The target, a phosphohydrolase-associated domain-containing protein from unclassified Mesorhizobium (perhaps one domain of it): MPMGRLTKGVFNPDEIEVLSRVFAATSAANETEEQKEHRASRIIANYMAGITDERELIELSRKPLGR
The starting binder, a nanobody: EVQLVESGGGLVQTGGSLRLSCTASGSPISRYQLGWYRQVPGTQYELVAGIAPYDDIKYEDSVKGRFTISRDNAKNTLYLQMNSLKPEDTGMYYCAGFDTRTLKVSWGQGTQVTVSS

A model of the two together, with the target as the first chain:
Amino acid sequence: MPMGRLTKGVFNPDEIEVLSRVFAATSAANETEEQKEHRASRIIANYMAGITDERELIELSRKPLGR
Amino acid sequence: EVQLVESGGGLVQTGGSLRLSCTASGSPISRYQLGWYRQVPGTQYELVAGIAPYDDIKYEDSVKGRFTISRDNAKNTLYLQMNSLKPEDTGMYYCAGFDTRTLKVSWGQGTQVTVSS
């Protein structure tokens, strides 16, 4: 496992772009700000767990918010 | 939404120093992962230095010990102190803020740094 994933506190430019595109591609109608933040946290969590491919990350992060 | 404006670039001789500033408006910089990025024309952007909201700092290996990133939350300003400059440090330097709550990134317009032999 690359040590960069274990110590990363700052995202690189290519990582920022992927995360931003995934967030845009997984948005749902009528989200509250809290729901947007929860979705962003889910995307980051999946990414940090090793799901770094953009298509796969979109699929895994496209869950409806059930709250 | 945050707006970022860089300043402090210019022409300097090898071994010289420059201090870049990135002034933010519209949102407090304490909310963001902030960074300085550079591009030599025809190449990809690379992270030079970044600082997270709780002061985790990352430097690109080639600038460690020469460059220092810092921020002043009261002035809403991010800084990059560049010492011992080399010709390979030449490039367009951009400030960026990444909001990990919304996964939005904001970029400045860039400031040119040119290091002559």
């Amino acid at each position: 496992m690359p040590m960069g994933r274990l110590t990363k506190g700052v995202f690189n430019p290519d990582e920022i772009e992927v995360l931003s595109r995934v967030f845009a591609a997984t948005s749902a109608a009528n989200e509250t700000e809290e729901q947007k933040e929860h979705r962003a946290s889910r995307i980051i969590a999946n990414y940090m767990a090793g799901i770094t491919d953009e298509r796969e990350l979109i699929e895994l992060s496209r869950k409806p918010l059930g709250r | 939404e945050v707006q970022l404006v860089e300043s402090g670039g210019g022409l300097v001789q090898t071994g010289g120093s420059l201090r870049l500033s990135c002034t933010a408006s519209g949102s407090p910089i304490s909310r963001y992962q902030l960074g300085w990025y550079r591009q030599v024309p025809g190449t990809q952007y690379e992270l030079v230095a970044g600082i997270a909201p709780y002061d985790d700092i990352k430097y690109e290996d080639s600038v460690k010990g020469r460059f220092t990133i810092s921020r002043d939350n009261a002035k809403n300003t991010l800084y990059l102190q560049m010492n011992s400059l080399k010709p390979e440090d030449t490039g367009m330097y951009y400030c960026a803020g990444f909001d990990t709550r919304t996964l939005k990134v904001s970029w400045g317009q860039g400031t040119q740094v040119t290091v002559s032999s």

Where does this nanobody sit on its target? In the model, it covers a patch made from a loop and neighbouring helices. The loop supplies the target's Gly9, Val10, Phe11 and Asn12. The helices supply Pro13, Ile16, Leu19, Ser20, Phe23, Lys36, Glu37, Ala40, Ile43 and Ile44. Most of this surface is nonpolar, with charge at Lys36 and Glu37.

What does the binder bring to it? From CDR1, Gln33 touches Val10, and its side chain hydrogen-bonds to the backbone of Phe11. From CDR2, Lys58 touches Val10 and hydrogen-bonds to Asn12. The framework residues Tyr37 and Leu47 rest on Pro13 and Val10. CDR3 does the rest: Phe98 on Phe11, Ile16 and Leu19; Arg101 on Glu37; Val105 on Ile16; and Leu103 among Leu19, Phe23, Ala40, Ile43 and Ile44, its backbone hydrogen-bonded to Ser20.

Every structure and every binding outcome here is computed; none has been measured. Each round tests a substitution on the best design so far, which we call the reference.

## T102P in CDR3

With T102P, is binding to the target tightened or loosened? Loosened, by a wide margin, the prediction says, so the reference stands. Thr102 makes only slight contact with the target's Phe23 and Ala40. For Pro102 the model offers no placement we can trust, so its new contacts are unknown. What might be the trouble? Proline is rigid, and it may not suit the shape this loop needs.

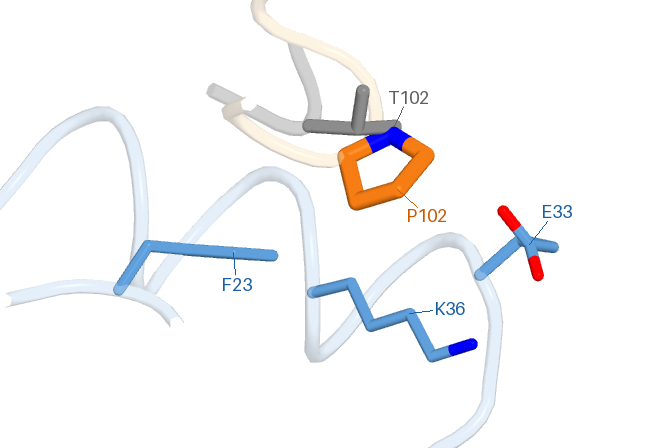
Close-up of T102P, with the old side chain in gray, the new one in orange and the target's Phe23, Glu33 and Lys36 in blue. In every panel, a dashed line is a polar contact in that particular model; the discussion ignores those that don't recur across predictions.

## L103Q in CDR3

Suppose the reference acquires L103Q: which way would binding move? Downward, and far, is the prediction; the reference is kept. Leu103 lies against the target's Leu19, Phe23, Ala40, Ile43 and Ile44, while its backbone hydrogen-bonds to Ser20. Where Gln103 would settle is uncertain. Still, a likely reason is polarity: glutamine puts a polar group where the target offers mostly nonpolar side chains.

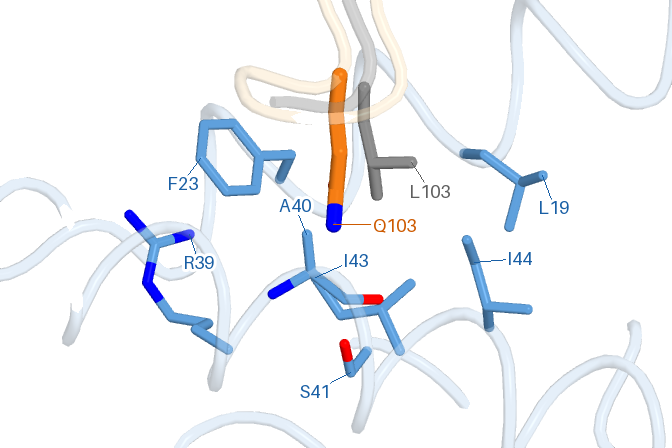
L103Q laid onto the earlier design's pose, near the target's Leu19, Phe23, Arg39, Ala40, Ser41, Ile43 and Ile44.

## A52S in CDR2

Does the A52S variant bind the target more tightly than the reference? Yes, it is predicted to bind more tightly, and it becomes the new reference. Ala52 only grazes the target's Gly9 and Val10; Ser52 sits firmly against Gly9. Elsewhere, the binder's Thr100 gains contact with Phe11, while Val105 loses Ile16. Why the gain? Perhaps because serine is still small enough to fit beside glycine, yet adds a polar group.

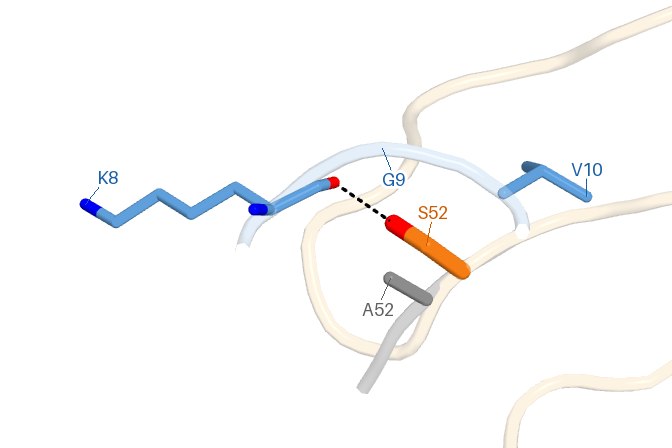
Close-up of A52S beside the target's Lys8, Gly9 and Val10.

## F98V in CDR3

Does F98V confer improved recognition of the target? No; predicted recognition worsens greatly, and the reference, now with Ser52, is unchanged. In it, Phe98 lies on the target's Phe11 and Ile16. The model gives no dependable position for Val98, so we cannot say which of those contacts survive. Valine is nonpolar too, but it is smaller and has no aromatic ring, and that loss is a plausible cause.

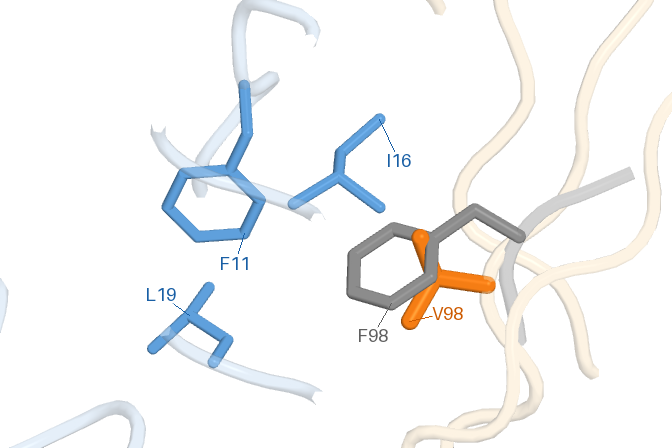
Close-up of F98V, with the target's Phe11, Ile16 and Leu19.

## S52Y in CDR2

With S52Y, is binding tightened or loosened? Loosened, and severely, according to the prediction; Ser52 stays in the reference. Ser52 rests on the target's Gly9. Tyr52 cannot be placed with confidence, so its contacts remain open. What differs most between the two? Size: a bulky aromatic side chain may simply not fit where a small one sits against the loop.

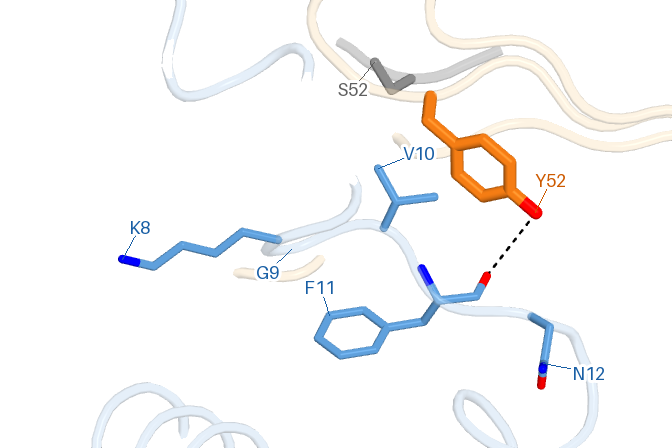
Close-up of S52Y, with the target's Lys8, Gly9, Val10, Phe11 and Asn12.

## R101P in CDR3

If the reference takes on R101P, which direction would binding move? Downward, the prediction says, by a clear but not extreme step, so the substitution is not kept. Arg101 touches the target's Glu37, and Pro101 touches it too. If the contact persists, what is lost? Most likely the charge: arginine is positive, glutamate is negative, and proline cannot replace that attraction.

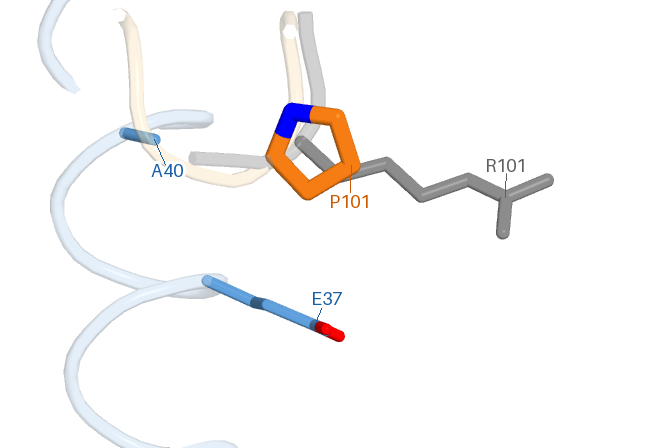
Close-up of R101P, with the target's Glu37 and Ala40.

## T102I in CDR3

Is the T102I variant a tighter binder of the target than the reference? Yes, it is predicted to bind more tightly, and Ile102 joins Ser52 in the new reference. Thr102 has only a loose brush with the target's Phe23 and Ala40, whereas Ile102 makes a proper contact with Phe23. The likely reason is that isoleucine is larger and less polar than threonine, which suits a nonpolar partner such as phenylalanine.

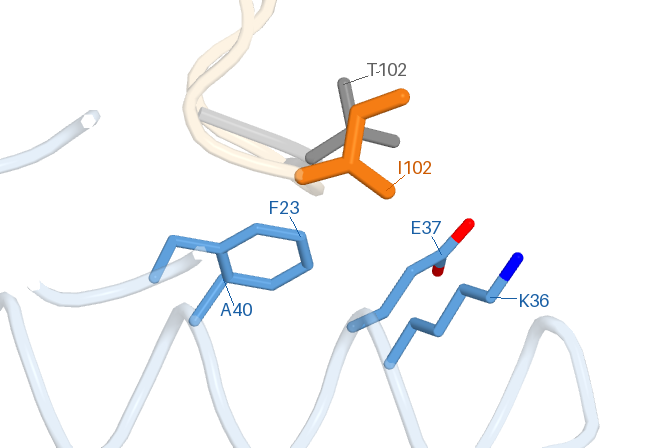
Close-up of T102I, with the target's Phe23, Lys36, Glu37 and Ala40.

## S52Y in CDR2, now beside Ile102

The reference has changed, so we can ask again: does S52Y improve recognition of the target? No; recognition is again predicted to worsen greatly, and Ser52 remains. In this reference Ser52 lies only lightly against the target's Gly9 and Val10. Tyr52 once more lacks a believable placement. The same inference holds: the side chain is probably too large for this spot.

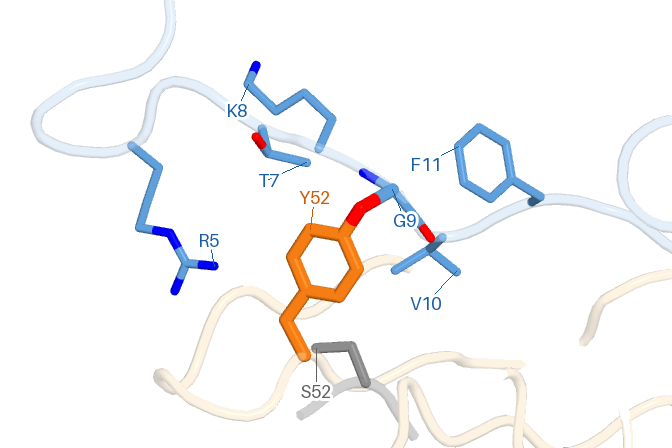
Close-up of S52Y in the Ile102 background, with the target's Arg5, Thr7, Lys8, Gly9, Val10 and Phe11.

## F98L in CDR3

With F98L, does binding tighten or loosen? It loosens a great deal, by prediction, and Phe98 is retained. Yet Leu98 still reaches the target's Phe11 and Ile16, just as Phe98 does. So where is the damage? Other binder residues shift: Leu47 trades Pro13 for Val10, Val105 picks up Ile16, Asp56 loses Gly9, and Lys58 loses its hydrogen bond to Asn12. Leucine is nonpolar but not aromatic, so the missing ring may matter here.

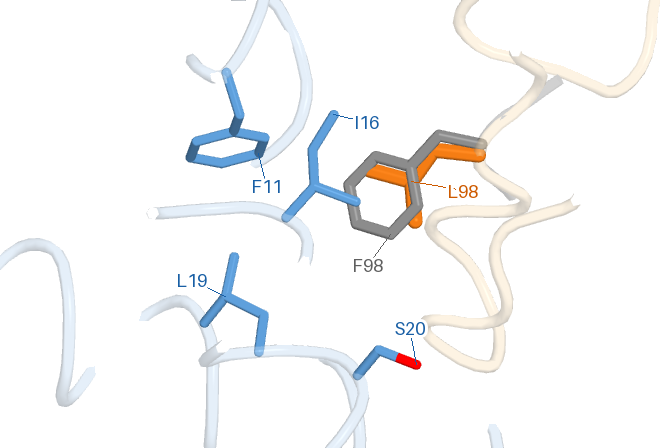
Close-up of F98L, with the target's Phe11, Ile16, Leu19 and Ser20.

## L103Y in CDR3

Give the reference L103Y: where would binding go? Downward, and steeply, the prediction suggests, so Leu103 stays. It touches the target's Leu19, Phe23, Ala40, Ile43 and Ile44, and its backbone hydrogen-bonds to Ser20. For Tyr103 the modelled position is too doubtful to read contacts from. Tyrosine is bulkier than leucine and carries a polar hydroxyl, and either feature could sit badly among these residues.

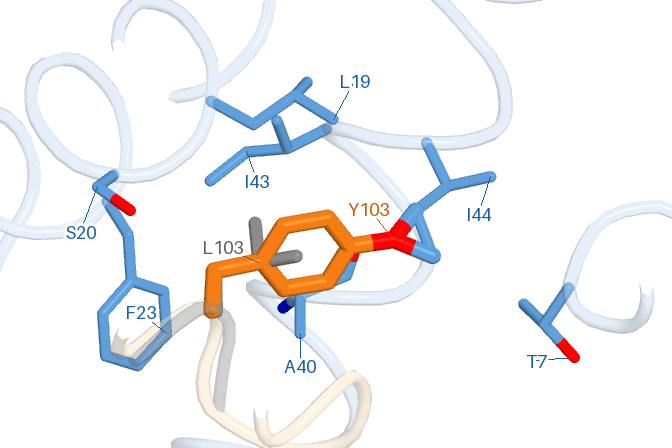
Close-up of L103Y, with the target's Thr7, Leu19, Ser20, Phe23, Ala40, Ile43 and Ile44.

## G50D in CDR2

Does the G50D variant bind the target more tightly than the reference? No; binding is predicted to be far weaker, and Gly50 is kept. Gly50 has a faint contact with the target's Val10, and Asp50 has an equally faint one with Phe11. Around it, Asp56 loses Gly9, and Lys58 loses both Val10 and its hydrogen bond to Asn12, while Ile102 gains Lys36. A negative charge beside nonpolar residues is a reasonable suspect.

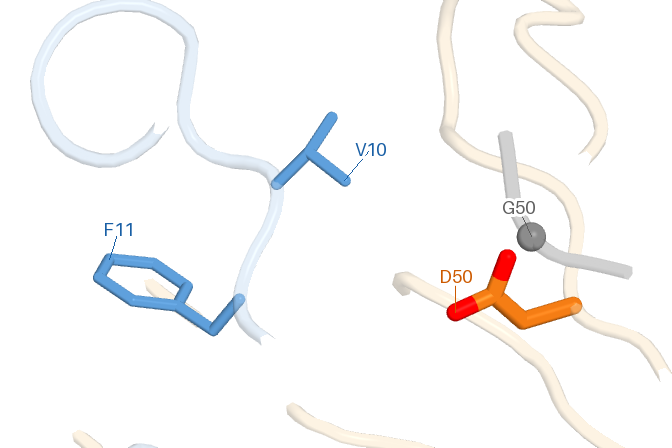
Close-up of G50D, with the target's Val10 and Phe11.

## F98R in CDR3

Does F98R confer improved recognition of the target? No, recognition is predicted to worsen sharply, leaving the reference as it was. Phe98 covers the target's Phe11 and Ile16. No reliable placement emerges for Arg98, so its own contacts stay unknown. The probable reason is that arginine gives up the aromatic ring and brings a positive charge to a nonpolar patch.

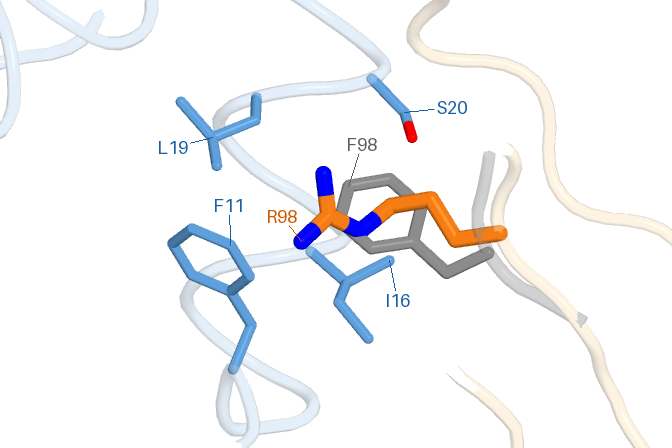
F98R laid onto the earlier design's pose, near the target's Phe11, Ile16, Leu19 and Ser20.

## Q33F in CDR1

With Q33F, is binding to the target tightened or loosened? Much loosened, the prediction says, and Gln33 stays. Gln33 touches the target's Val10 and Phe11, and its side chain hydrogen-bonds to the backbone of Phe11. Phe33 touches Thr7 and Phe11 instead. Tyr37 now makes a hydrogen bond to that backbone and Val105 gains Ile16, but Leu47 loses Pro13, Asp56 loses Gly9, and Lys58 loses its hydrogen bond to Asn12. Phenylalanine's side chain cannot hydrogen-bond as glutamine's does, which may explain part of the drop.

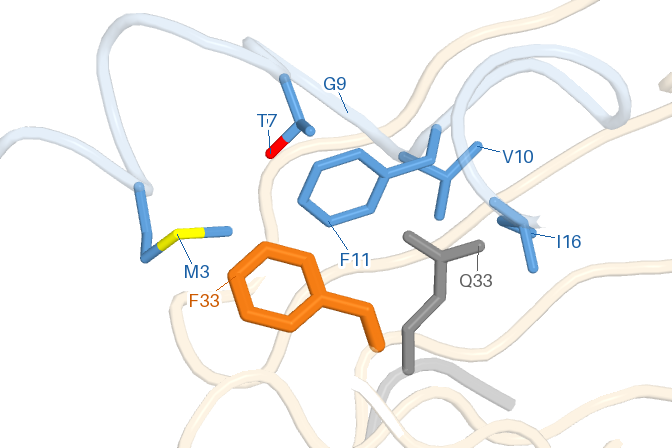
Close-up of Q33F, with the target's Met3, Thr7, Gly9, Val10, Phe11 and Ile16.

## L103Q in CDR3, now with Ser52 and Ile102

Would L103Q move binding in a different direction on this newer reference? No: downward again, and far, is the prediction, so Leu103 remains. Its contacts with the target are the same as before: Leu19, Phe23, Ala40, Ile43 and Ile44, plus the backbone hydrogen bond to Ser20. Gln103 still has no position worth trusting. Polarity in nonpolar surroundings remains the likeliest explanation.

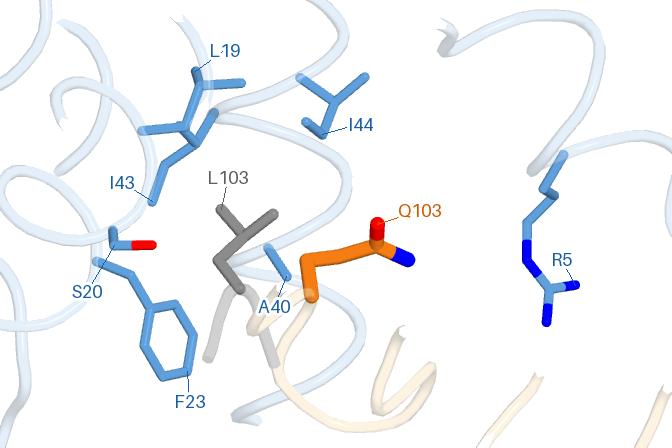
Close-up of L103Q in the Ser52 and Ile102 background, with the target's Arg5, Leu19, Ser20, Phe23, Ala40, Ile43 and Ile44.

## R101I in CDR3

Does the R101I variant bind more tightly than the reference? No; predicted binding is far weaker, and Arg101 is kept. Ile101 still touches the target's Glu37, as Arg101 does, and the binder's Tyr54 even gains contact with Arg5. Contact alone, then, does not account for the result. The inference is again charge: isoleucine has none to set against the negative glutamate.

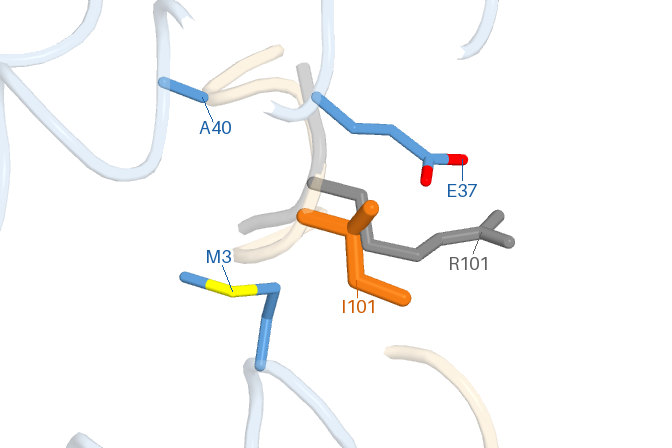
Close-up of R101I, with the target's Met3, Glu37 and Ala40.

## G50L in CDR2

Does G50L confer improved recognition of the target? No; predicted recognition is essentially unaffected, and the reference keeps Gly50. Leu50 makes a fuller contact with the target's Val10 than Gly50 does, but the binder's Tyr37 loses Pro13. The gain and the loss may roughly cancel.

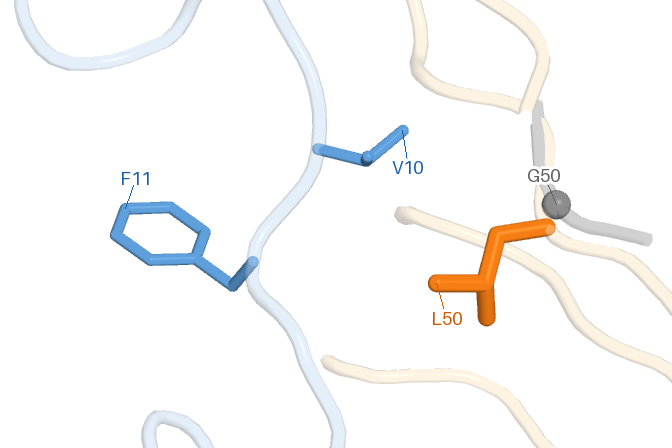
Close-up of G50L, with the target's Val10 and Phe11.

## What this target wants from a binder

So which design is left standing? The one carrying A52S and T102I, predicted to bind far better than the start, with a modelled interface of moderate confidence: EVQLVESGGGLVQTGGSLRLSCTASGSPISRYQLGWYRQVPGTQYELVAGISPYDDIKYEDSVKGRFTISRDNAKNTLYLQMNSLKPEDTGMYYCAGFDTRILKVSWGQGTQVTVSS

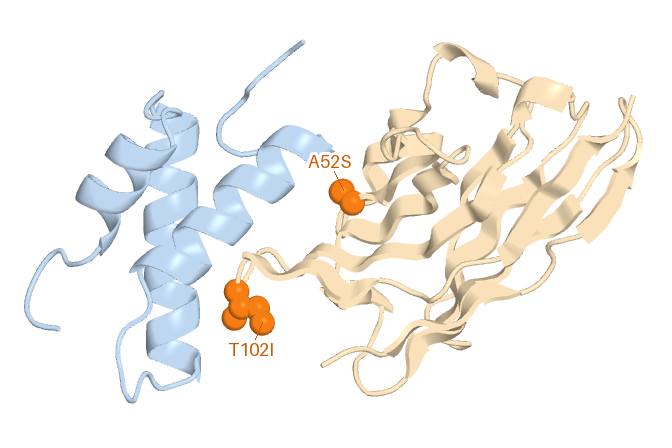
The whole final complex, with the target in pale blue, the binder in pale orange and the side chains that differ from the start as orange spheres.

What do the predictions favor? Above all, a nonpolar CDR3. Position 103 favors leucine among the target's Leu19, Phe23, Ala40, Ile43 and Ile44; glutamine and tyrosine both fare far worse. Position 98 favors phenylalanine on Phe11 and Ile16; valine, leucine and arginine all fall well short, so being nonpolar is not enough. At 102, isoleucine against Phe23 beats threonine, while proline, tried only in the starting design, is best avoided.

Where does polarity help? At 101, arginine facing Glu37 is favored over proline and isoleucine, though both still touch that glutamate. At 33, glutamine, with its hydrogen bond to the backbone of Phe11, is favored over phenylalanine.

And beside the loop? Position 52 favors a small side chain: serine improves on alanine, and tyrosine fails in both backgrounds. Position 50 tolerates glycine or leucine but not aspartate, which points to charge rather than size as the thing to avoid. Lys58, Tyr37, Leu47, Asp56 and Thr100 also touch the target in the final model, but no round changes them, so their importance remains an open question.